Mutations in a minibinder against a gamma carbonic anhydrase family protein

The target was a gamma carbonic anhydrase family protein from Alphaproteobacteria.

Target sequence: MIHIGWNDPTIIGDYCTVGHRAVLHGCTLEPGCLIGIGATIMERCVIGHGSIVAAHSFLPAGTIIPSNSLVMGTPGRVTRVLDKLHGNIIDALLYRENARAYATGNHRVWEIAEMALLAEEAEAILAREHRQWIERGIRGSYSTDEE

Starting binder sequence: EITIDAPDGSYILRIENADGKKSEAIIGKYAVVNVSLPSPDDRAYLYDKDGKLLLESDSDFTLVLN

A model of the two together, with the target as the first chain:
Amino acid sequence: MIHIGWNDPTIIGDYCTVGHRAVLHGCTLEPGCLIGIGATIMERCVIGHGSIVAAHSFLPAGTIIPSNSLVMGTPGRVTRVLDKLHGNIIDALLYRENARAYATGNHRVWEIAEMALLAEEAEAILAREHRQWIERGIRGSYSTDEE
Amino acid sequence: EITIDAPDGSYILRIENADGKKSEAIIGKYAVVNVSLPSPDDRAYLYDKDGKLLLESDSDFTLVLN
């Protein structure tokens, strides 16, 4: 469920995946985040790029999560640093391909070549855009891949 | 289950309840959003960046943006 209370609209960044029954209440998701099933993210929360909010987590209003973080619990806390941004982008692209296969009636057998193409597409996306995400991040609290 | 091909990026998802109260989200390119409507009387509307209505739904759906 996506819900904007009486505050600003929810912002869902590029390549994000939002799980079923997640409640987003006027938060900002930077690119490449994964929001687990049934997670609740209250107003003015900001989720840094490449982060994962675990299923059924609750993030109180105003929670700021650094990039590449695993957030779990009630209340949500960073439990570790992740290296899942590339994988999160691949997941979004795979979801796209599954939707296309269903819409056309094709029953695809996943081949190594097809997965390699999605991985290459995700790498190209990162080559073009990742620096911008780092530069526009909430606090610059995440590492750059060029420093 | 519903795929919208929109290479230019941002979309507006609006959810309205029976009383006309609105919730809005701005959704980026290649996002995957599983939209759940909490009440049978709720409606979801998807607009492109220019305000053109692309989708209207009275039930849950998976939004996959291209």

All structures and binding effects described here were predicted by computation, and none was measured.

Mutant 1 combined I26L and A31Y. In the binder's second strand, I26 lay against target I11 and made backbone hydrogen bonds with T10 and I12, while A31, in the following loop, only grazed target I12, G13, Y15 and C16. The mutant was predicted to bind far more weakly than the starting design. No reliable bound structure emerged. A tyrosine may have been too large for the space around alanine, though the leucine's share could not be separated out.

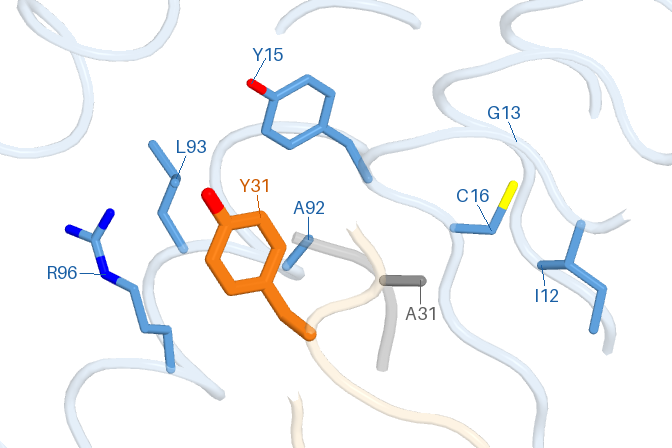
Binder mutation A31Y near target I12, G13, Y15 and C16, with the old side chain in gray, the new one in orange and target residues in blue. Here and below, any dashes link polar atoms that lie close in one sampled model; the description keeps to bonds found in a majority of the models.

Mutant 2 carried G28K and V32W. Binder loop residue G28 made a backbone hydrogen bond with target I12. V32, in the third strand, paired its backbone with target C16 and V18 and touched T17, A92 and Y95. This design ranked much lower, and its placement on the target was uncertain. A rigid indole might have pried the paired backbones apart, or the loop might have needed a conformation favored by glycine.

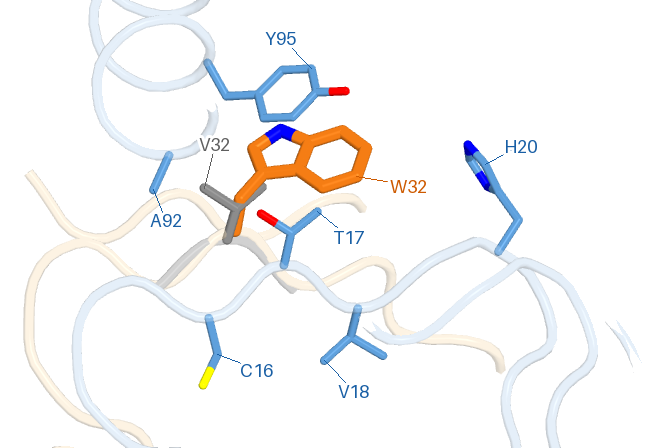
Binder mutation V32W with target C16, T17, V18, A92 and Y95.

Mutant 3 introduced I27D and P38D. The binder's I27, in the second strand, rested on target I12, and its loop residue P38 touched target M1. The result was a much poorer predicted binder, without a trustworthy pose. Aspartate at 27 probably traded a hydrophobic contact for a charge that was costly to shield from water, and it is also a poor strand former. P38D may have contributed too.

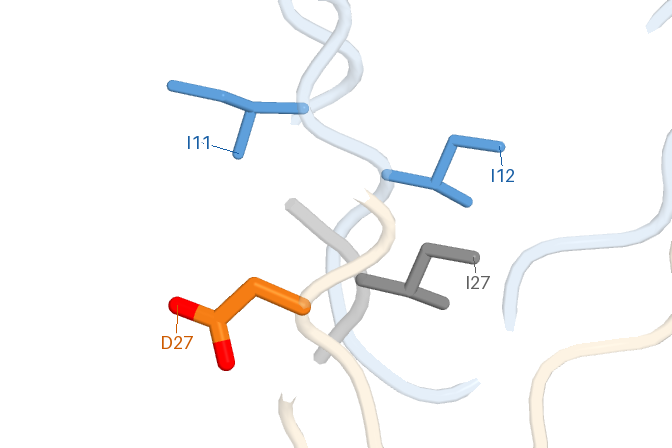
Binder mutation I27D beside target I11 and I12.

Mutant 4 changed two binder loop positions with Y30P and N66L. Y30 lay against target Y15 and R96, while the C-terminal N66 touched target R96 and hydrogen-bonded to R100. The pair was expected to be a weaker binder, and the complex could not be modelled with confidence. Proline could have distorted the loop, and a leucine side chain could not hydrogen-bond to arginine.

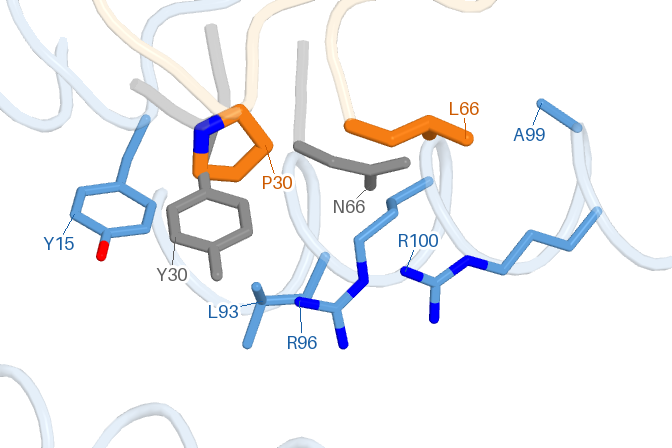
Binder mutations Y30P and N66L with target Y15, R96 and R100.

Mutant 5 tested K29E and S36E, both in binder loops. K29 formed a salt bridge with target E129, and both touched D14 and Y15 and hydrogen-bonded to them through the backbone. S36 touched target R21 and hydrogen-bonded to its backbone. The mutant ranked lower. E29 kept its backbone bonds but lost the salt bridge and packing. E36 added contact with target M1 and a hydrogen bond to H20, and binder K21 reached target W6. These gains apparently did not offset reversing a charge beside two acidic residues.

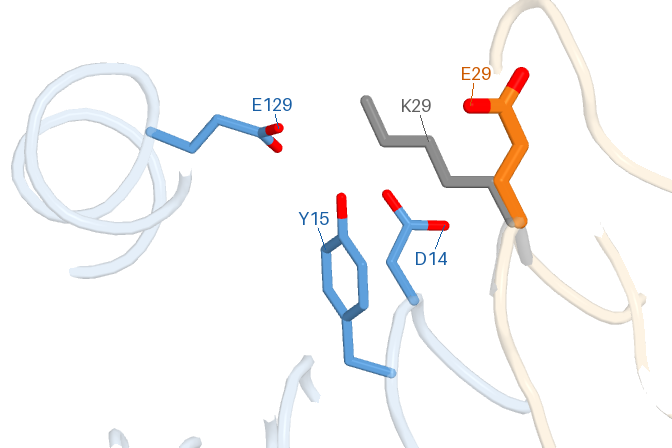
Binder mutation K29E near target D14, Y15 and E129.

Mutant 6 paired A25L with A31F. In the binder's second strand, A25 sat against target T10, and loop residue A31 lightly brushed target I12, G13, Y15 and C16. Predicted binding was far weaker, with no dependable docked structure. Both aromatic replacements at 31 had now accompanied large losses, suggesting that alanine's light contacts concealed a cramped site, although neither replacement was tested alone.

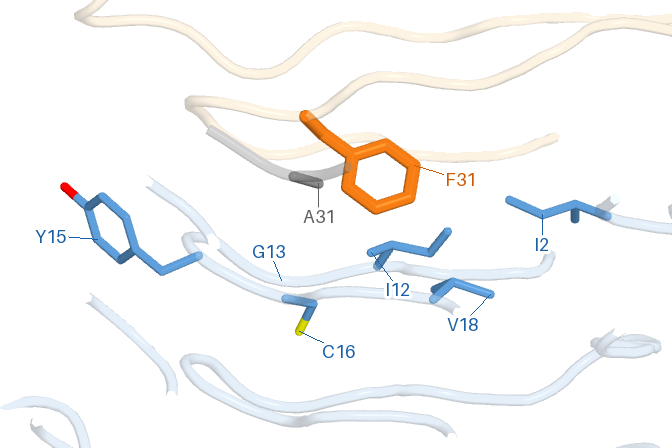
Binder mutation A31F among target I12, G13, Y15, C16 and V18.

Mutant 7 made E1D and K21L, at binder loop positions that had no consistent contact with the target. It was a better predicted binder and replaced the starting design as the parent sequence. Neither new residue made a steady target contact either, so the contacts did not explain the gain.

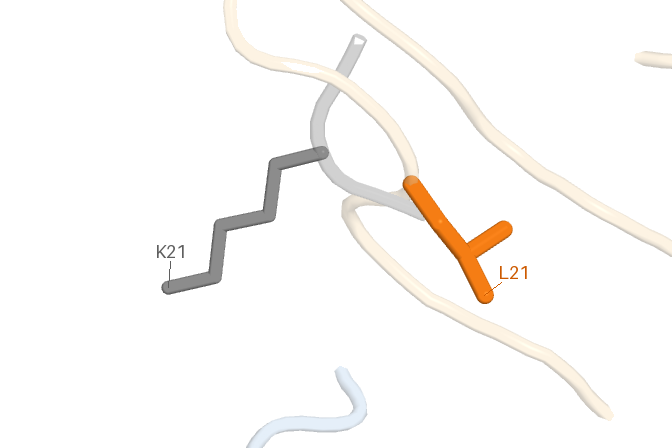
Binder mutation K21L, with no target residue close enough to be drawn.

Mutant 8 added I26W and V32M to that parent. Both binder strand residues paired with the target backbone, with I26 also touching target I11 and V32 touching T17, A92 and Y95. It ranked about level with the parent sequence, which was retained. The backbone bonds survived. W26 reached target P9 as well as I11, whereas M32 packed only against Y95. Position 26 evidently had room for bulk, which pointed toward A31Y as the problem in mutant 1. Flexible methionine may have fitted at 32 where tryptophan could not.

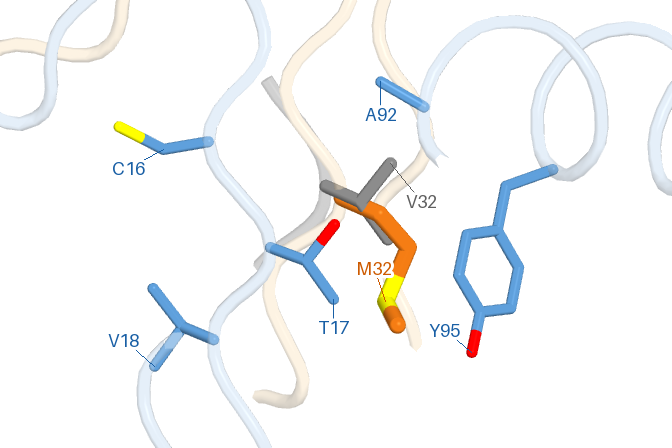
Binder mutation V32M with target T17, A92 and Y95.

Mutant 9 carried N34L and P38A. Third-strand binder residue N34 paired with the backbone of target V18, touched G19 and H20, and made further hydrogen bonds to V18 and H20. Binder P38 reached from its loop to target M1. This design was predicted to bind more weakly. L34 kept the backbone pairing and gained target Y95, but lost both additional hydrogen bonds. A38 had no steady contact, and binder V33 lost touch with target I12. The missing asparagine amide was a plausible cause, though not an isolated one.

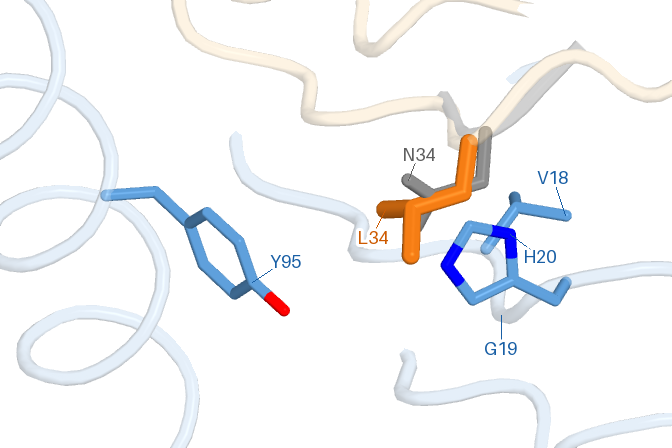
Binder mutation N34L near target V18, G19, H20 and Y95.

Mutant 10 combined E24N and N66L. In the parent, second-strand E24 touched target I4 and made a backbone bond with T10, while terminal N66 hydrogen-bonded to target R100. The outcome was a poorer predicted binder. N24 kept only the backbone bond, and L66 lay against target R96 and R100 without hydrogen bonding. As in mutant 4, losing the polar partner for R100 may have mattered.

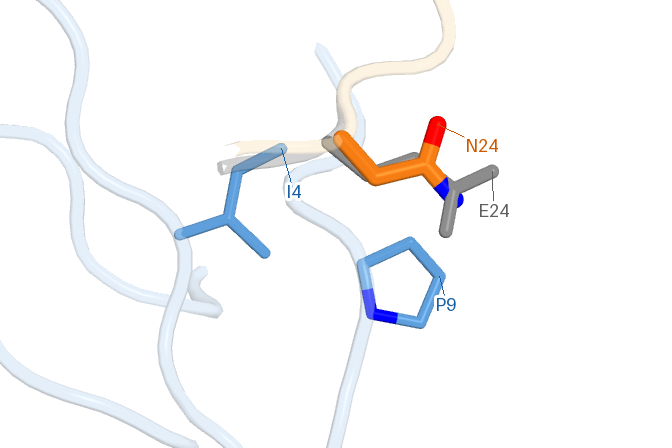
Binder mutation E24N near target I4 and P9.

Mutant 11 introduced Y30Q and N66Q in the binder's loops. Y30 leaned on target Y15 and R96, and N66 hydrogen-bonded to target R100. Predicted to bind more tightly, this mutant became the parent sequence. Q30 kept contact with Y15 and hydrogen-bonded to R96, while Q66 kept the R100 bond and also touched R96. Binder I26 gained contact with target P9. Neutral amides likely suited these helical arginines by accepting their hydrogen bonds, but neither mutation could be credited alone.

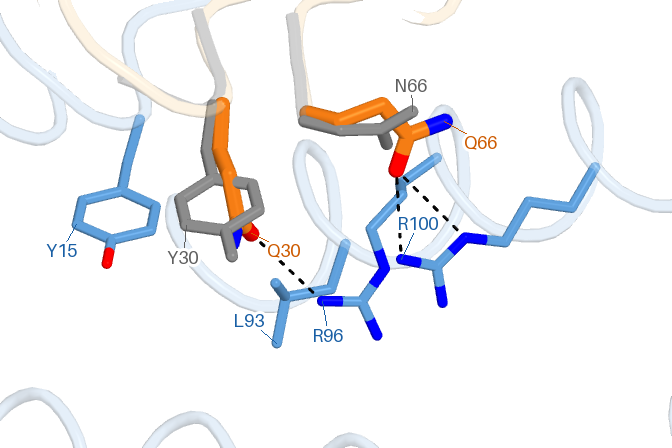
Binder mutations Y30Q and N66Q with target Y15, R96 and R100.

Mutant 12 tested K29E with S36D. In the binder's loops, K29 still contacted target D14 and Y15 and formed its salt bridge with E129, while S36 touched and hydrogen-bonded to target R21. It ranked below the parent sequence. E29 lost the bridge and sat close to the like charge of D14. D36 kept the R21 contacts and added H20, while binder E24 lost a contact with target P9. A second loss involving K29E strengthened the inference that this acidic patch preferred a positive partner.

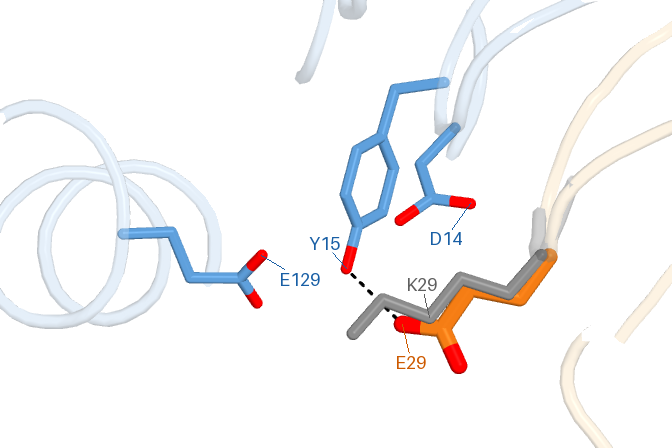
Binder mutation K29E beside target D14, Y15 and E129.

Mutant 13 made T3S and V33S. Binder T3, in the N-terminal loop, touched target A99, and third-strand V33 nestled against target I12 and V18. It was expected to be a far weaker binder, and no convincing complex was obtained. Small, polar serine at 33 probably left a gap against those hydrophobic residues and supported the strand less well.

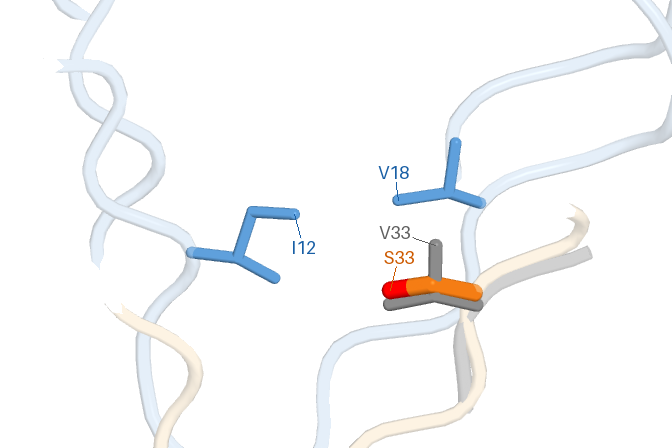
Binder mutation V33S next to target I12 and V18.

Mutant 14 replaced both binder loop glutamines with Q30I and Q66Y. Q30 had touched target Y15 and hydrogen-bonded to R96, and Q66 had touched R96 and hydrogen-bonded to R100. The ranking fell sharply. I30 contacted target Y15, A92 and L93 and made a backbone bond with Y15, while Y66 lay against R96 and R100. Both arginine hydrogen bonds disappeared, as did the contacts of binder E24 and I26 with target P9. Added hydrophobic surface seemed a poor exchange here, and branched isoleucine may also have strained the loop.

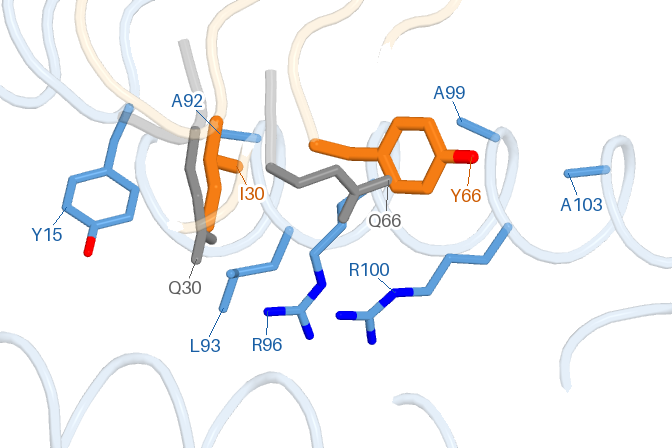
Binder mutations Q30I and Q66Y with target Y15, A92, L93, R96 and R100.

Mutant 15 paired T3P with Q30G, both in binder loops. T3 touched target A99, while Q30 touched target Y15 and hydrogen-bonded to R96. This design was expected to be a stronger binder and became the parent sequence. P3 had no steady target contact and G30 only skimmed target Y15, C16 and A92, but binder K29 gained a salt bridge with target D14. The R96 hydrogen bond was therefore dispensable. Glycine may have let the loop settle into a better shape, consistent with the losses involving the more restrictive proline and isoleucine at 30, though T3P could also have helped.

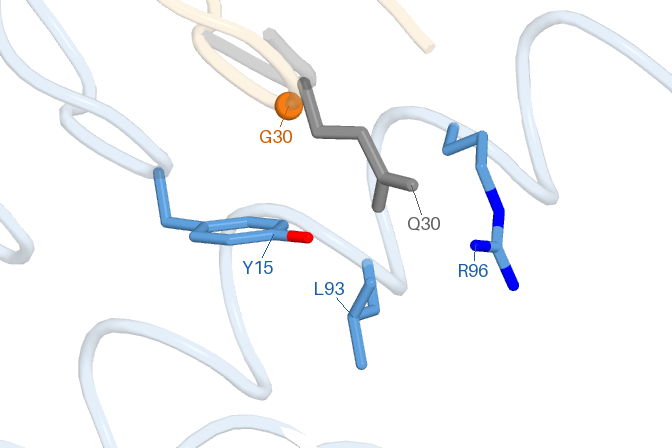
Binder mutation Q30G near target Y15, L93 and R96.

Mutant 16 carried V33I and V64A. Binder V33 contacted target I12 and V18 from the third strand, and V64 contacted target Y95, R96 and A99 from the sixth. Predicted binding was essentially unchanged, so the parent sequence stayed. I33 preserved both contacts, whereas A64 only brushed its three neighbors. Another branched hydrophobic residue seemed acceptable at 33, and close packing at 64 appeared less important, unless opposing effects had cancelled.

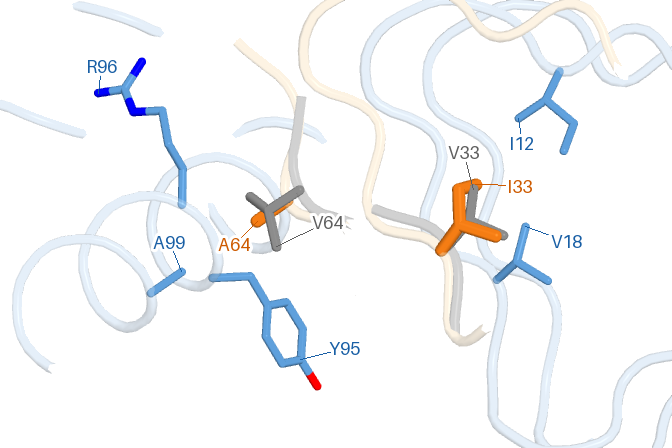
Binder mutations V33I and V64A with target I12, V18, Y95, R96 and A99.

Mutant 17 combined N34Y and V64Q in the binder's third and sixth strands. N34 hydrogen-bonded to target V18 and H20 and touched G19, while V64 rested on target Y95, R96 and A99. It was a poorer predicted binder. Like leucine earlier, Y34 kept the backbone pairing and gained Y95 but lost asparagine's additional hydrogen bonds. Q64 made only faint contact, and binder K29 lost its bridge to target D14. Since reduced packing at 64 had been tolerated, N34Y was the likelier cause.

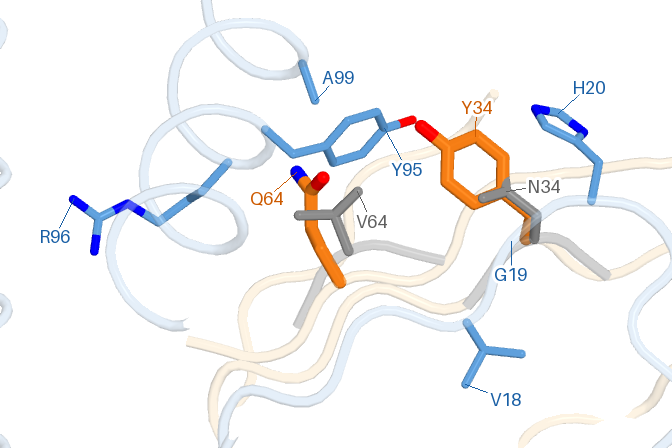
Binder mutations N34Y and V64Q with target V18, H20, Y95, R96 and A99.

The best design was mutant 15, which differed from the start by E1D, T3P, K21L, Y30G and N66Q. It ranked far higher than the starting design and had a confidently predicted interface.

Final binder sequence: DIPIDAPDGSYILRIENADGLKSEAIIGKGAVVNVSLPSPDDRAYLYDKDGKLLLESDSDFTLVLQ

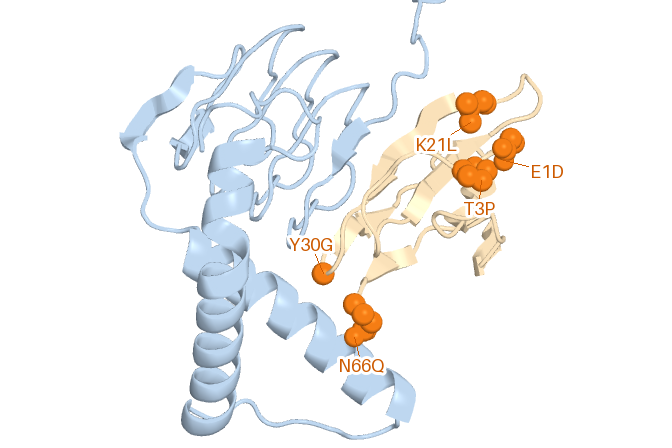
The final complex, with the target in pale blue, the binder in pale orange and side chains that differ from the start as orange spheres.

The predictions favored a binder that ran backbone hydrogen bonds along the target, from binder positions 24, 26 and 28 to target T10 and I12, and from 29, 32 and 34 to target D14, Y15, C16 and V18. They favored hydrophobic side chains at binder 27 and 33 against target I12 and V18, with valine or isoleucine at 33. Methionine at 32 and tryptophan at 26 were tolerated together. The preferred polar partners were lysine at 29 for target D14 and E129, asparagine at 34 for target V18 and H20, and an amide at 66 for target R100. Within the binder loop, the best design had glycine at 30 and alanine at 31.

Because mutations came in pairs, the choices to avoid were inferred. They were aromatic residues at binder 31, tryptophan at 32, aspartate at 27, serine at 33, glutamate at 29, proline or isoleucine at 30, and leucine or tyrosine in place of the amides at 34 and 66.